# Mutating an antibody Fv against a Paenibacillus phage protein

The target is a phage protein from Paenibacillus.

Target sequence: MGKLTDLDEAIFDYEGEHGRIPEKVIVSIKYFNELIKDPKARQAVILSHDGSLTIMGIPCEKKPKQTEDYIFE

Starting Fv, numbered sequentially along each chain: VH: EVQLVESGAEVKKPGSSVKVSCKASGGFSRTYITTWVRQAPGQGLEWVGGFKHFQGTANYAQKFQGRVTITADESTSTAYMELTSLTSEDTAVYYCARIRLVSPKGHNPWGQGTLVTVSS VL: DIQLTQSPSSLSASVGDRVTITCQASQDIIYMLNWYQQKPGKAPNLLIYDAKNLQTGVPSRFRGSGSGTDFTFTISSLQPEDIATYYCQQTYDPPWTFGQGTRLEIK

Backbone model:
């Protein structure tokens, strides 16, 4: 199972548990670099001209020293 | 479990417009796309357009560009498709469907279909 | 728009036969091709997503394969309930076009 698919399923589970989507996703650099190799990232991951990043519409930050693959806020 | 319920059948005159609704029950997620697909009697499936809830944007097949508008109202969990300048060639069953962009595994619900008949 | 061409347009086969339907895309769509089954009077039902993955609850006699521009849908042993029209659909780029369909009948 790919990294983008794993994240999508985690977001679905989060929404089921909390009744809302995450307000932010914080990812490690390594995890992000693997995630964007998925051809579907072309439509799911959006980098705006102001430098903001979203994954499936959720604000995303890359955190260089993070050991967890992803964290939801 | 999400179920999609569409508005009732419509009979329209050429040159008029139709607006079909598609209400989701049971759950809502911004991580999927609502699509509209039509099927003329005895014919195949034709993708009309889709709405990416996570972006708030719509895409349309070129054939319908300029005549179709797809919108959504999150507060009522309802998507809409409006088709203008109707001709008899627009007579079809109009389906709404939802699919998750990244992983469609598990559930890909479709509405029951809305018959739109265009006759003079 | 990406065009999808299915072959054949219709076919008849006997119960127990292996049935093969192909879908050819007008450009490289990687693996982003779905297969649907539609029975008369009903909405389409997703059988295969992303070329080869079986949807939940779909019998294992259904199989998808291929990548790039050439895709294949196979029923390993045809059953009476498999009478339907089958469609491929690409999800690589909007508009998410369908093939013209393949009508499957039992001899």
């Amino acid at each position: 199972m790919g990294k983008l698919t794993d994240l999508d399923e985690a977001i679905f589970d989060y929404e089921g548990e909390h009744g809302r989507i995450p307000e932010k996703v914080i990812v490690s650099i390594k995890y992000f670099n693997e995630l964007i190799k998925d051809p579907k990232a072309r439509q799911a991951v959006i980098l705006s001209h102001d430098g903001s990043l979203t994954i499936m519409g959720i604000p995303c930050e890359k955190k260089p020293k993070q050991t967890e693959d992803y964290i939801f806020e | 479990e999400v179920q999609l319920v569409e508005s009732g059948a419509e009979v329209k005159k050429p040159g008029s417009s139709v607006k079909v609704s598609c209400k989701a029950s049971g759950g809502f997620s911004r991580t999927y796309i609502t699509t509209w697909v039509r099927q003329a009697p005895g014919q195949g499936l034709e993708w009309v357009g889709g709405f990416k809830h996570f972006q708030g944007t719509a895409n349309y097949a070129q054939k319908f560009q300029g005549r179709v508008t797809i919108t959504a109202d999150e507060s009522t969990s309802t998507a809409y498709m409006e088709l203008t300048s109707l001709t008899s060639e627009d007579t079809a069953v109009y389906y709404c469907a939802r699919i998750r962009l990244v992983s469609p595994k598990g559930h890909n619900p479709w509405g029951q279909g809305t018959l739109v008949t265009v006759s003079s | 728009d990406i065009q999808l061409t299915q072959s054949p347009s219709s076919l008849s086969a006997s119960v127990g036969d292996r049935v093969t339907i192909t879908c050819q895309a007008s450009q490289d769509i990687i693996y982003m091709l779905n297969w649907y089954q539609q029975k008369p009077g009903k909405a389409p039902n997703l059988l295969i997503y992303d070329a080869k993955n079986l949807q939940t609850g779909v019998p294992s006699r259904f199989r998808g394969s291929g990548s790039g521009t050439d895709f294949t849908f196979t029923i390993s042993s045809l059953q009476p309930e498999d009478i339907a029209t089958y469609y491929c659909q690409q999800t690589y780029d909007p508009p998410w076009t369908f093939g013209q369909g393949t009508r499957l009948e039992i001899k």

All structures and binding effects described here are computed predictions, not measurements.

## Heavy-chain V102G with light-chain I30K and Y92T

Heavy-chain V102 rests against target L4, D8 and M56, and its backbone hydrogen-bonds to K40. Light-chain I30 contacts target P39, while light-chain Y92 bonds through its backbone to target R42 and Q43. Predicted binding after the three mutations is reduced, so the starting design remains the incumbent.

Glycine exchanges valine's contacts for a backbone bond to target T5, lysine still meets P39, and threonine only grazes Q43. Lost packing is a plausible cause, though no single mutation can be blamed.

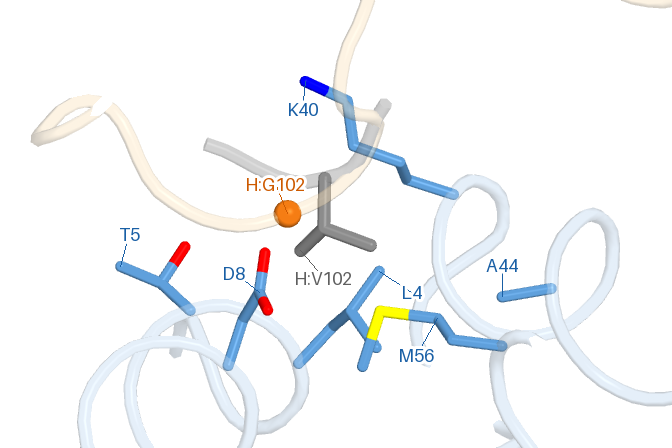
Heavy-chain V102G, with the old residue gray, the new one orange, and target L4, T5, D8, K40, A44 and M56 blue. Dashes in these pictures mark polar contacts in a single prediction; the text counts only contacts that most of the models share.

## Heavy-chain R30I

R30, in CDR-H1, only brushes target I21. Relative to the incumbent, R30I seems to leave modelled complex formation unaffected, and it is dropped. Isoleucine settles against target I21 and G57, but the added contact brings no evident benefit.

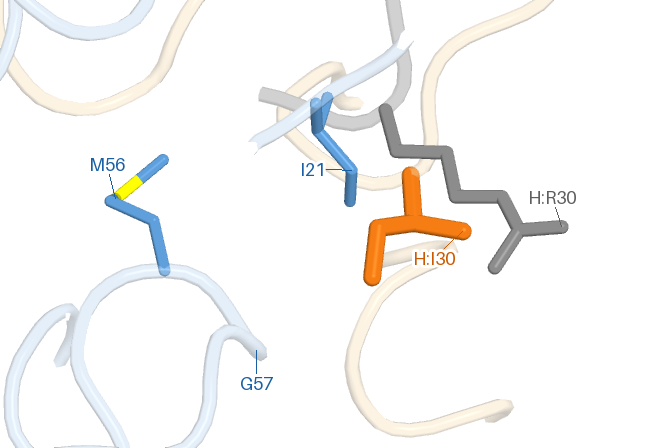
Heavy-chain R30I beside target I21, M56 and G57.

## Heavy-chain F28Y

F28, also in CDR-H1, makes marginal contact with target E15. F28Y makes the predicted interaction neither stronger nor weaker, and the incumbent stands. Tyrosine finds no lasting partner, suggesting that neither ring contributes much.

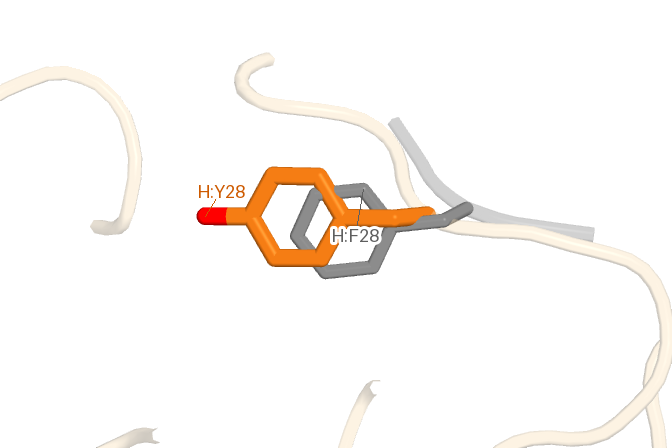
Heavy-chain F28Y, with the old binder laid onto the new pose and no target residue near enough to draw.

## Heavy-chain F28N and L101F with light-chain D50Y

Heavy-chain F28 skims target E15, while L101 in CDR-H3 contacts target Q43 and A44 and bonds through its backbone to K40. Light-chain D50 forms a salt bridge with that same lysine. The mutant's predicted grip tightens, and it becomes the incumbent.

Asparagine reaches target I21, phenylalanine keeps leucine's contacts and adds packing against K40, and tyrosine trades the salt bridge for M1 and T5. Heavy-chain K52 also gains a hydrogen bond to target Q43. The new rings may bury more surface, but the credit belongs to the set.

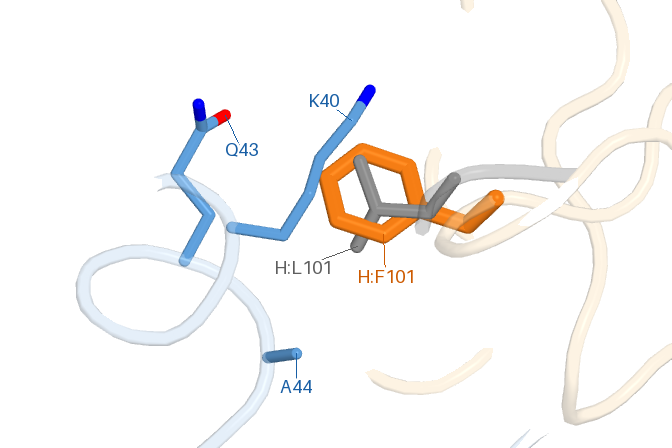
Heavy-chain L101F beside target K40, Q43 and A44.

## Light-chain N53Y

N53, in CDR-L2, scarcely reaches target M1. Built from the new incumbent, the N53Y mutant is predicted to be the weaker binder. Tyrosine lies against M1, but heavy-chain K52 and F54 lose their contacts with target Q43, which may outweigh a peripheral gain.

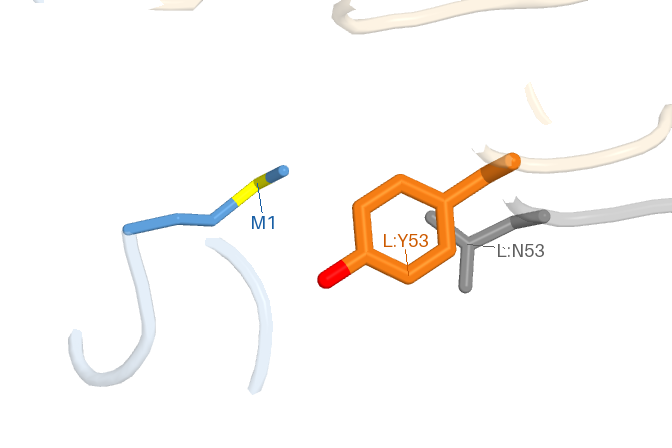
Light-chain N53Y beside target M1.

## Heavy-chain N28K

N28 sits against target I21. Predicted binding after N28K is sharply reduced. Lysine makes no stable contact, and heavy-chain K52 and F54 again release target Q43. A long, charged side chain probably suits the nonpolar I21 poorly.

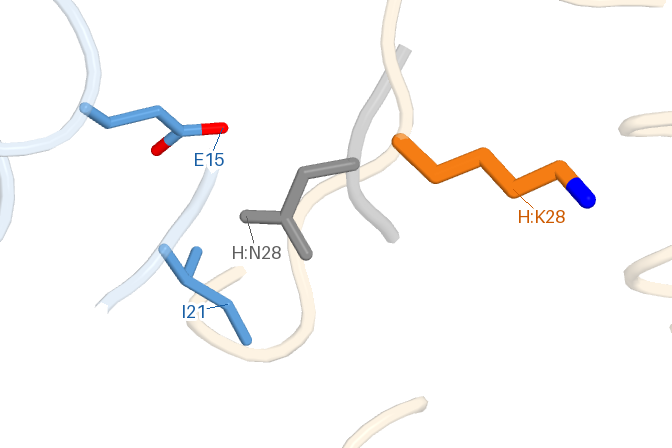
Heavy-chain N28K with target E15 and I21.

## Heavy-chain R30L

In this incumbent, R30 lies against target I21 and G57. R30L seems to favor complex formation in the model and is carried forward.

Leucine keeps both contacts, and light-chain Y50 gains a hydrogen bond to target K40. Covering a nonpolar patch without a charge may help. Isoleucine gave no gain earlier, however, so shape or the surrounding mutations presumably matter too.

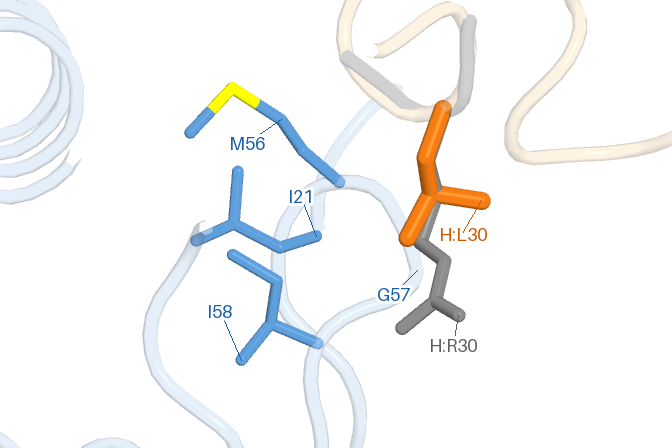
Heavy-chain R30L beside target I21, M56, G57 and I58.

## Heavy-chain K105R

K105, in CDR-H3, leans on target E9. Relative to the incumbent, K105R makes the predicted interaction much weaker. Arginine forms a salt bridge with E9, but heavy-chain K52 and F101 lose their hydrogen bonds, and heavy-chain Q55 leaves target I46. Accommodating the new pair may displace the rest of the interface.

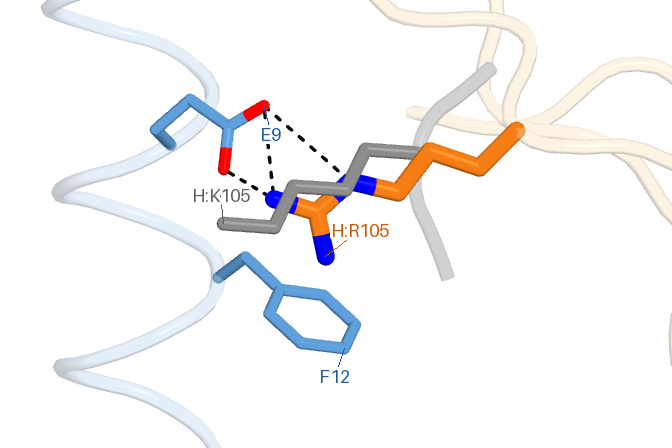
Heavy-chain K105R beside target E9 and F12.

## Heavy-chain T31M with light-chain Y49N and D93Q

Heavy-chain T31 contacts target M56. Light-chain Y49, in the framework, and D93, in CDR-L3, graze target E9 and Q43 respectively. The mutant's modelled grip loosens greatly.

Methionine adds target I11, asparagine has no steady partner, and glutamine stays marginal. Heavy-chain N28 and L30 both leave target I21, perhaps because methionine crowds their loop, although its effect is not isolated.

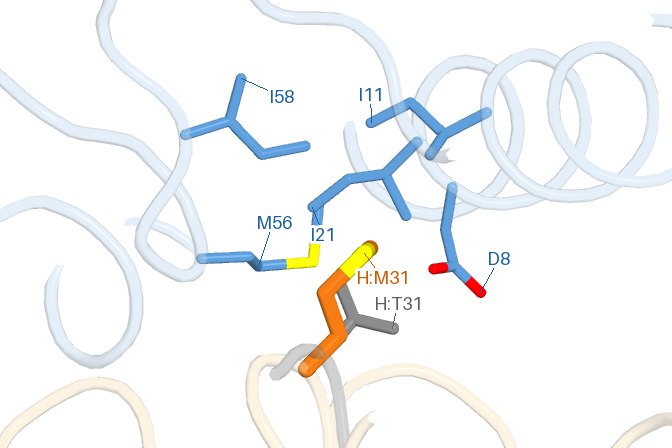
Heavy-chain T31M among target D8, I11, I21, M56 and I58.

## Light-chain P94L

P94, in CDR-L3, makes only slight contact with target Q43. The P94L mutant is predicted to be the stronger binder and replaces the incumbent. Leucine fits against Q43, apparently extending the interface without disturbing other contacts.

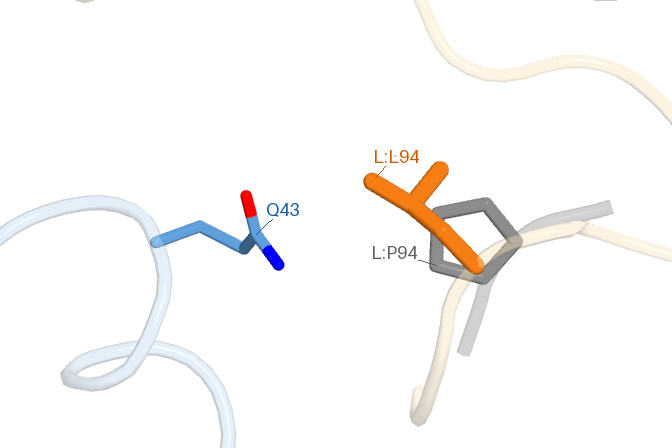
Light-chain P94L beside target Q43.

## Heavy-chain N28Q, F54V and G106R

N28 contacts target I21; F54, in CDR-H2, covers target Q43, A44 and M56; and G106, in CDR-H3, brushes target F12. Computed binding after these mutations is greatly reduced.

Glutamine only grazes target E15, valine meets I21 and G57, and arginine contacts F12 and forms salt bridges with E9 and D13. The new charge pairs seemingly cannot offset the lost packing, though individual effects remain unresolved.

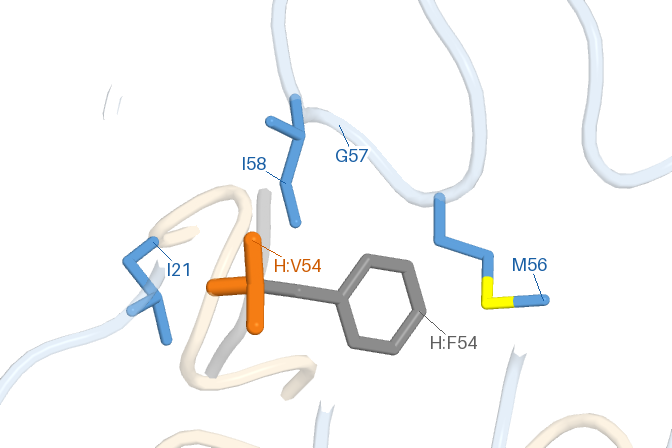
Heavy-chain F54V with target I21, M56, G57 and I58, the old binder laid onto the new pose.

## Heavy-chain F101Q

F101 spans target K40, Q43 and A44. Relative to the incumbent, F101Q is predicted to strongly disfavor complex formation. The mutant cannot be placed reliably, so its contacts are unknown. Since leucine and phenylalanine both fit here, the site probably needs a hydrophobic side chain.

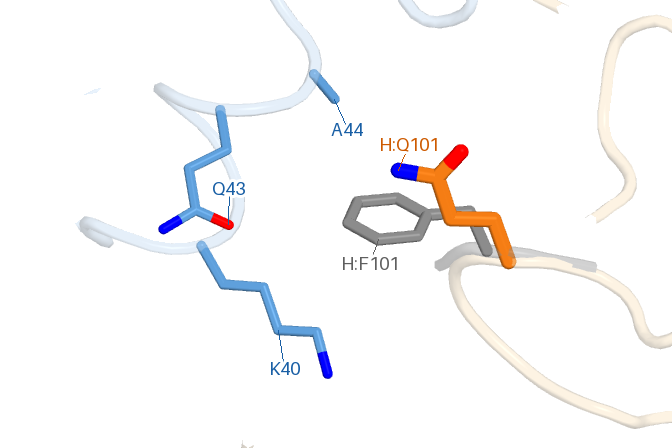
Heavy-chain F101Q with target K40, Q43 and A44.

## Light-chain Y31V

Y31, in CDR-L1, rests on target M1 and hydrogen-bonds to the backbone of G2. Y31V makes the modelled interaction far weaker. Valine holds neither contact, presumably because it lacks both tyrosine's reach and its hydroxyl.

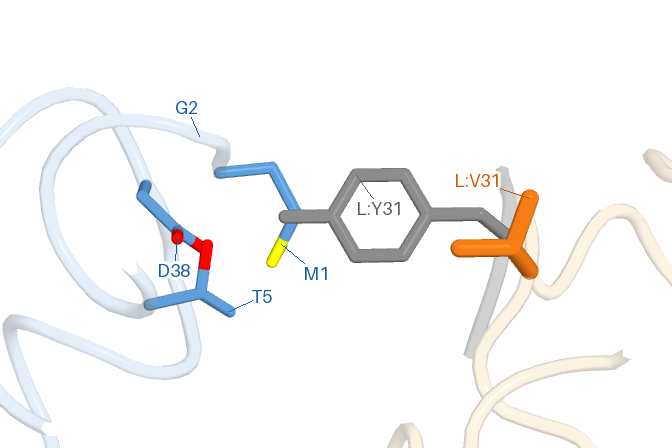
Light-chain Y31V with target M1, G2, T5 and D38.

## Heavy-chain R100I with light-chain Y50P and T91K

Heavy-chain R100 holds target D8 by a salt bridge and a hydrogen bond, and lies against F12. Light-chain Y50 contacts target M1, and both it and the light-chain T91 backbone bond to target K40. The mutant's predicted grip loosens drastically.

No dependable pose emerges to explain this. Removing the charge pair, replacing a ring with proline and placing lysine near target K40 could each contribute.

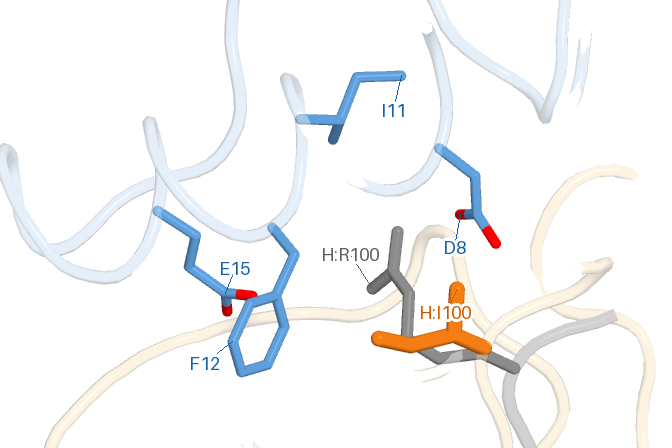
Heavy-chain R100I with target D8, I11, F12 and E15.

## Heavy-chain F54Y and F101N with light-chain L94R

Heavy-chain F54 and F101 and light-chain L94 converge on target Q43, with both rings also covering A44. This mutant is expected to be a far weaker binder than the incumbent. Its placement is uncertain. The result echoes heavy-chain F101Q, so a polar residue at 101 might suffice to explain it, leaving the other mutations unjudged.

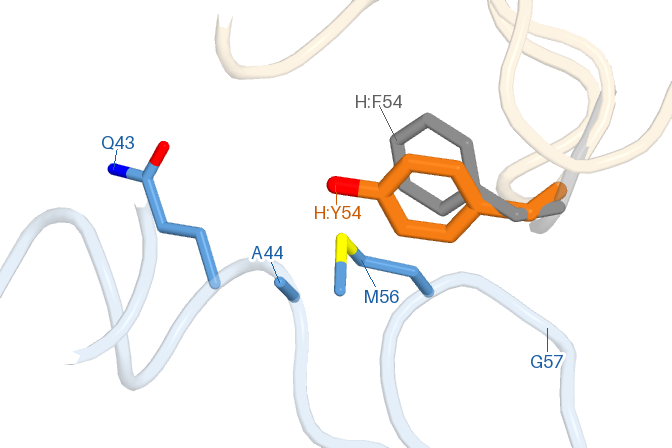
Heavy-chain F54Y with target Q43, A44, M56 and G57.

## Heavy-chain V102Q

V102 nestles among target L4, T5, D8 and M56. Predicted binding after V102Q falls steeply. Glutamine hydrogen-bonds to target T5 and reaches K40 but leaves M56, while heavy-chain K52, F54 and F101 lose target Q43. A longer, polar side chain probably fits this partly nonpolar site badly.

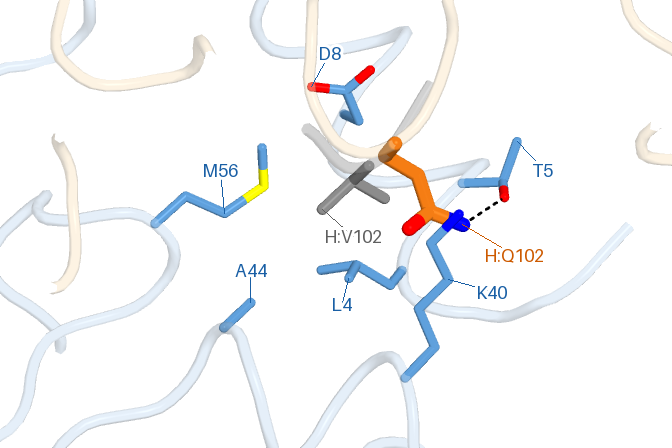
Heavy-chain V102Q among target L4, T5, D8, K40, A44 and M56.

## What the target wants from a binder

The best design carries heavy-chain F28N, R30L and L101F with light-chain D50Y and P94L, and is predicted to bind far better than the starting Fv.

Final sequence: VH: EVQLVESGAEVKKPGSSVKVSCKASGGNSLTYITTWVRQAPGQGLEWVGGFKHFQGTANYAQKFQGRVTITADESTSTAYMELTSLTSEDTAVYYCARIRFVSPKGHNPWGQGTLVTVSS VL: DIQLTQSPSSLSASVGDRVTITCQASQDIIYMLNWYQQKPGKAPNLLIYYAKNLQTGVPSRFRGSGSGTDFTFTISSLQPEDIATYYCQQTYDLPWTFGQGTRLEIK

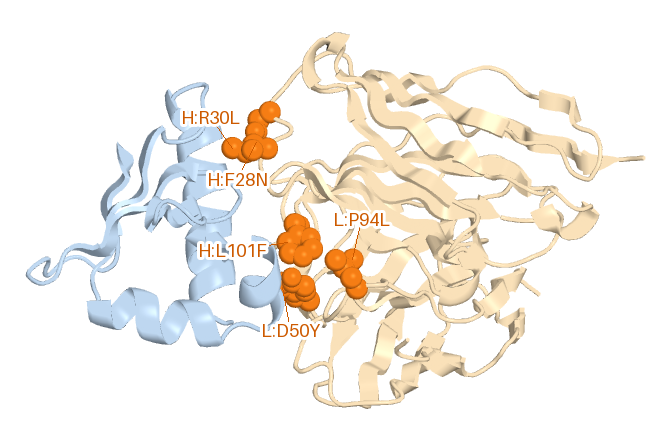
The final complex, with the target pale blue, the binder pale orange and side chains that differ from the start as orange spheres.

The predictions favor a hydrophobic heavy-chain core, with F54, F101 and V102 covering target L4, K40, Q43, A44 and M56. Beside it, heavy-chain R100 pairs with target D8, and heavy-chain N28 and L30 cover target I21. On the light chain, they favor tyrosines at 31 and 50 near the target's N-terminus and leucine at 94 against target Q43. Support for heavy-chain F54 and R100 and light-chain Y50 is less direct, since none is mutated alone.

The predictions disfavor polar replacements at heavy-chain 101 and 102, lysine at heavy-chain 28, arginine at heavy-chain 105 and valine at light-chain 31. They also disfavor new salt bridges or peripheral contacts gained at the expense of existing ones, particularly the hydrogen bond from heavy-chain K52 to target Q43 and the packing around it.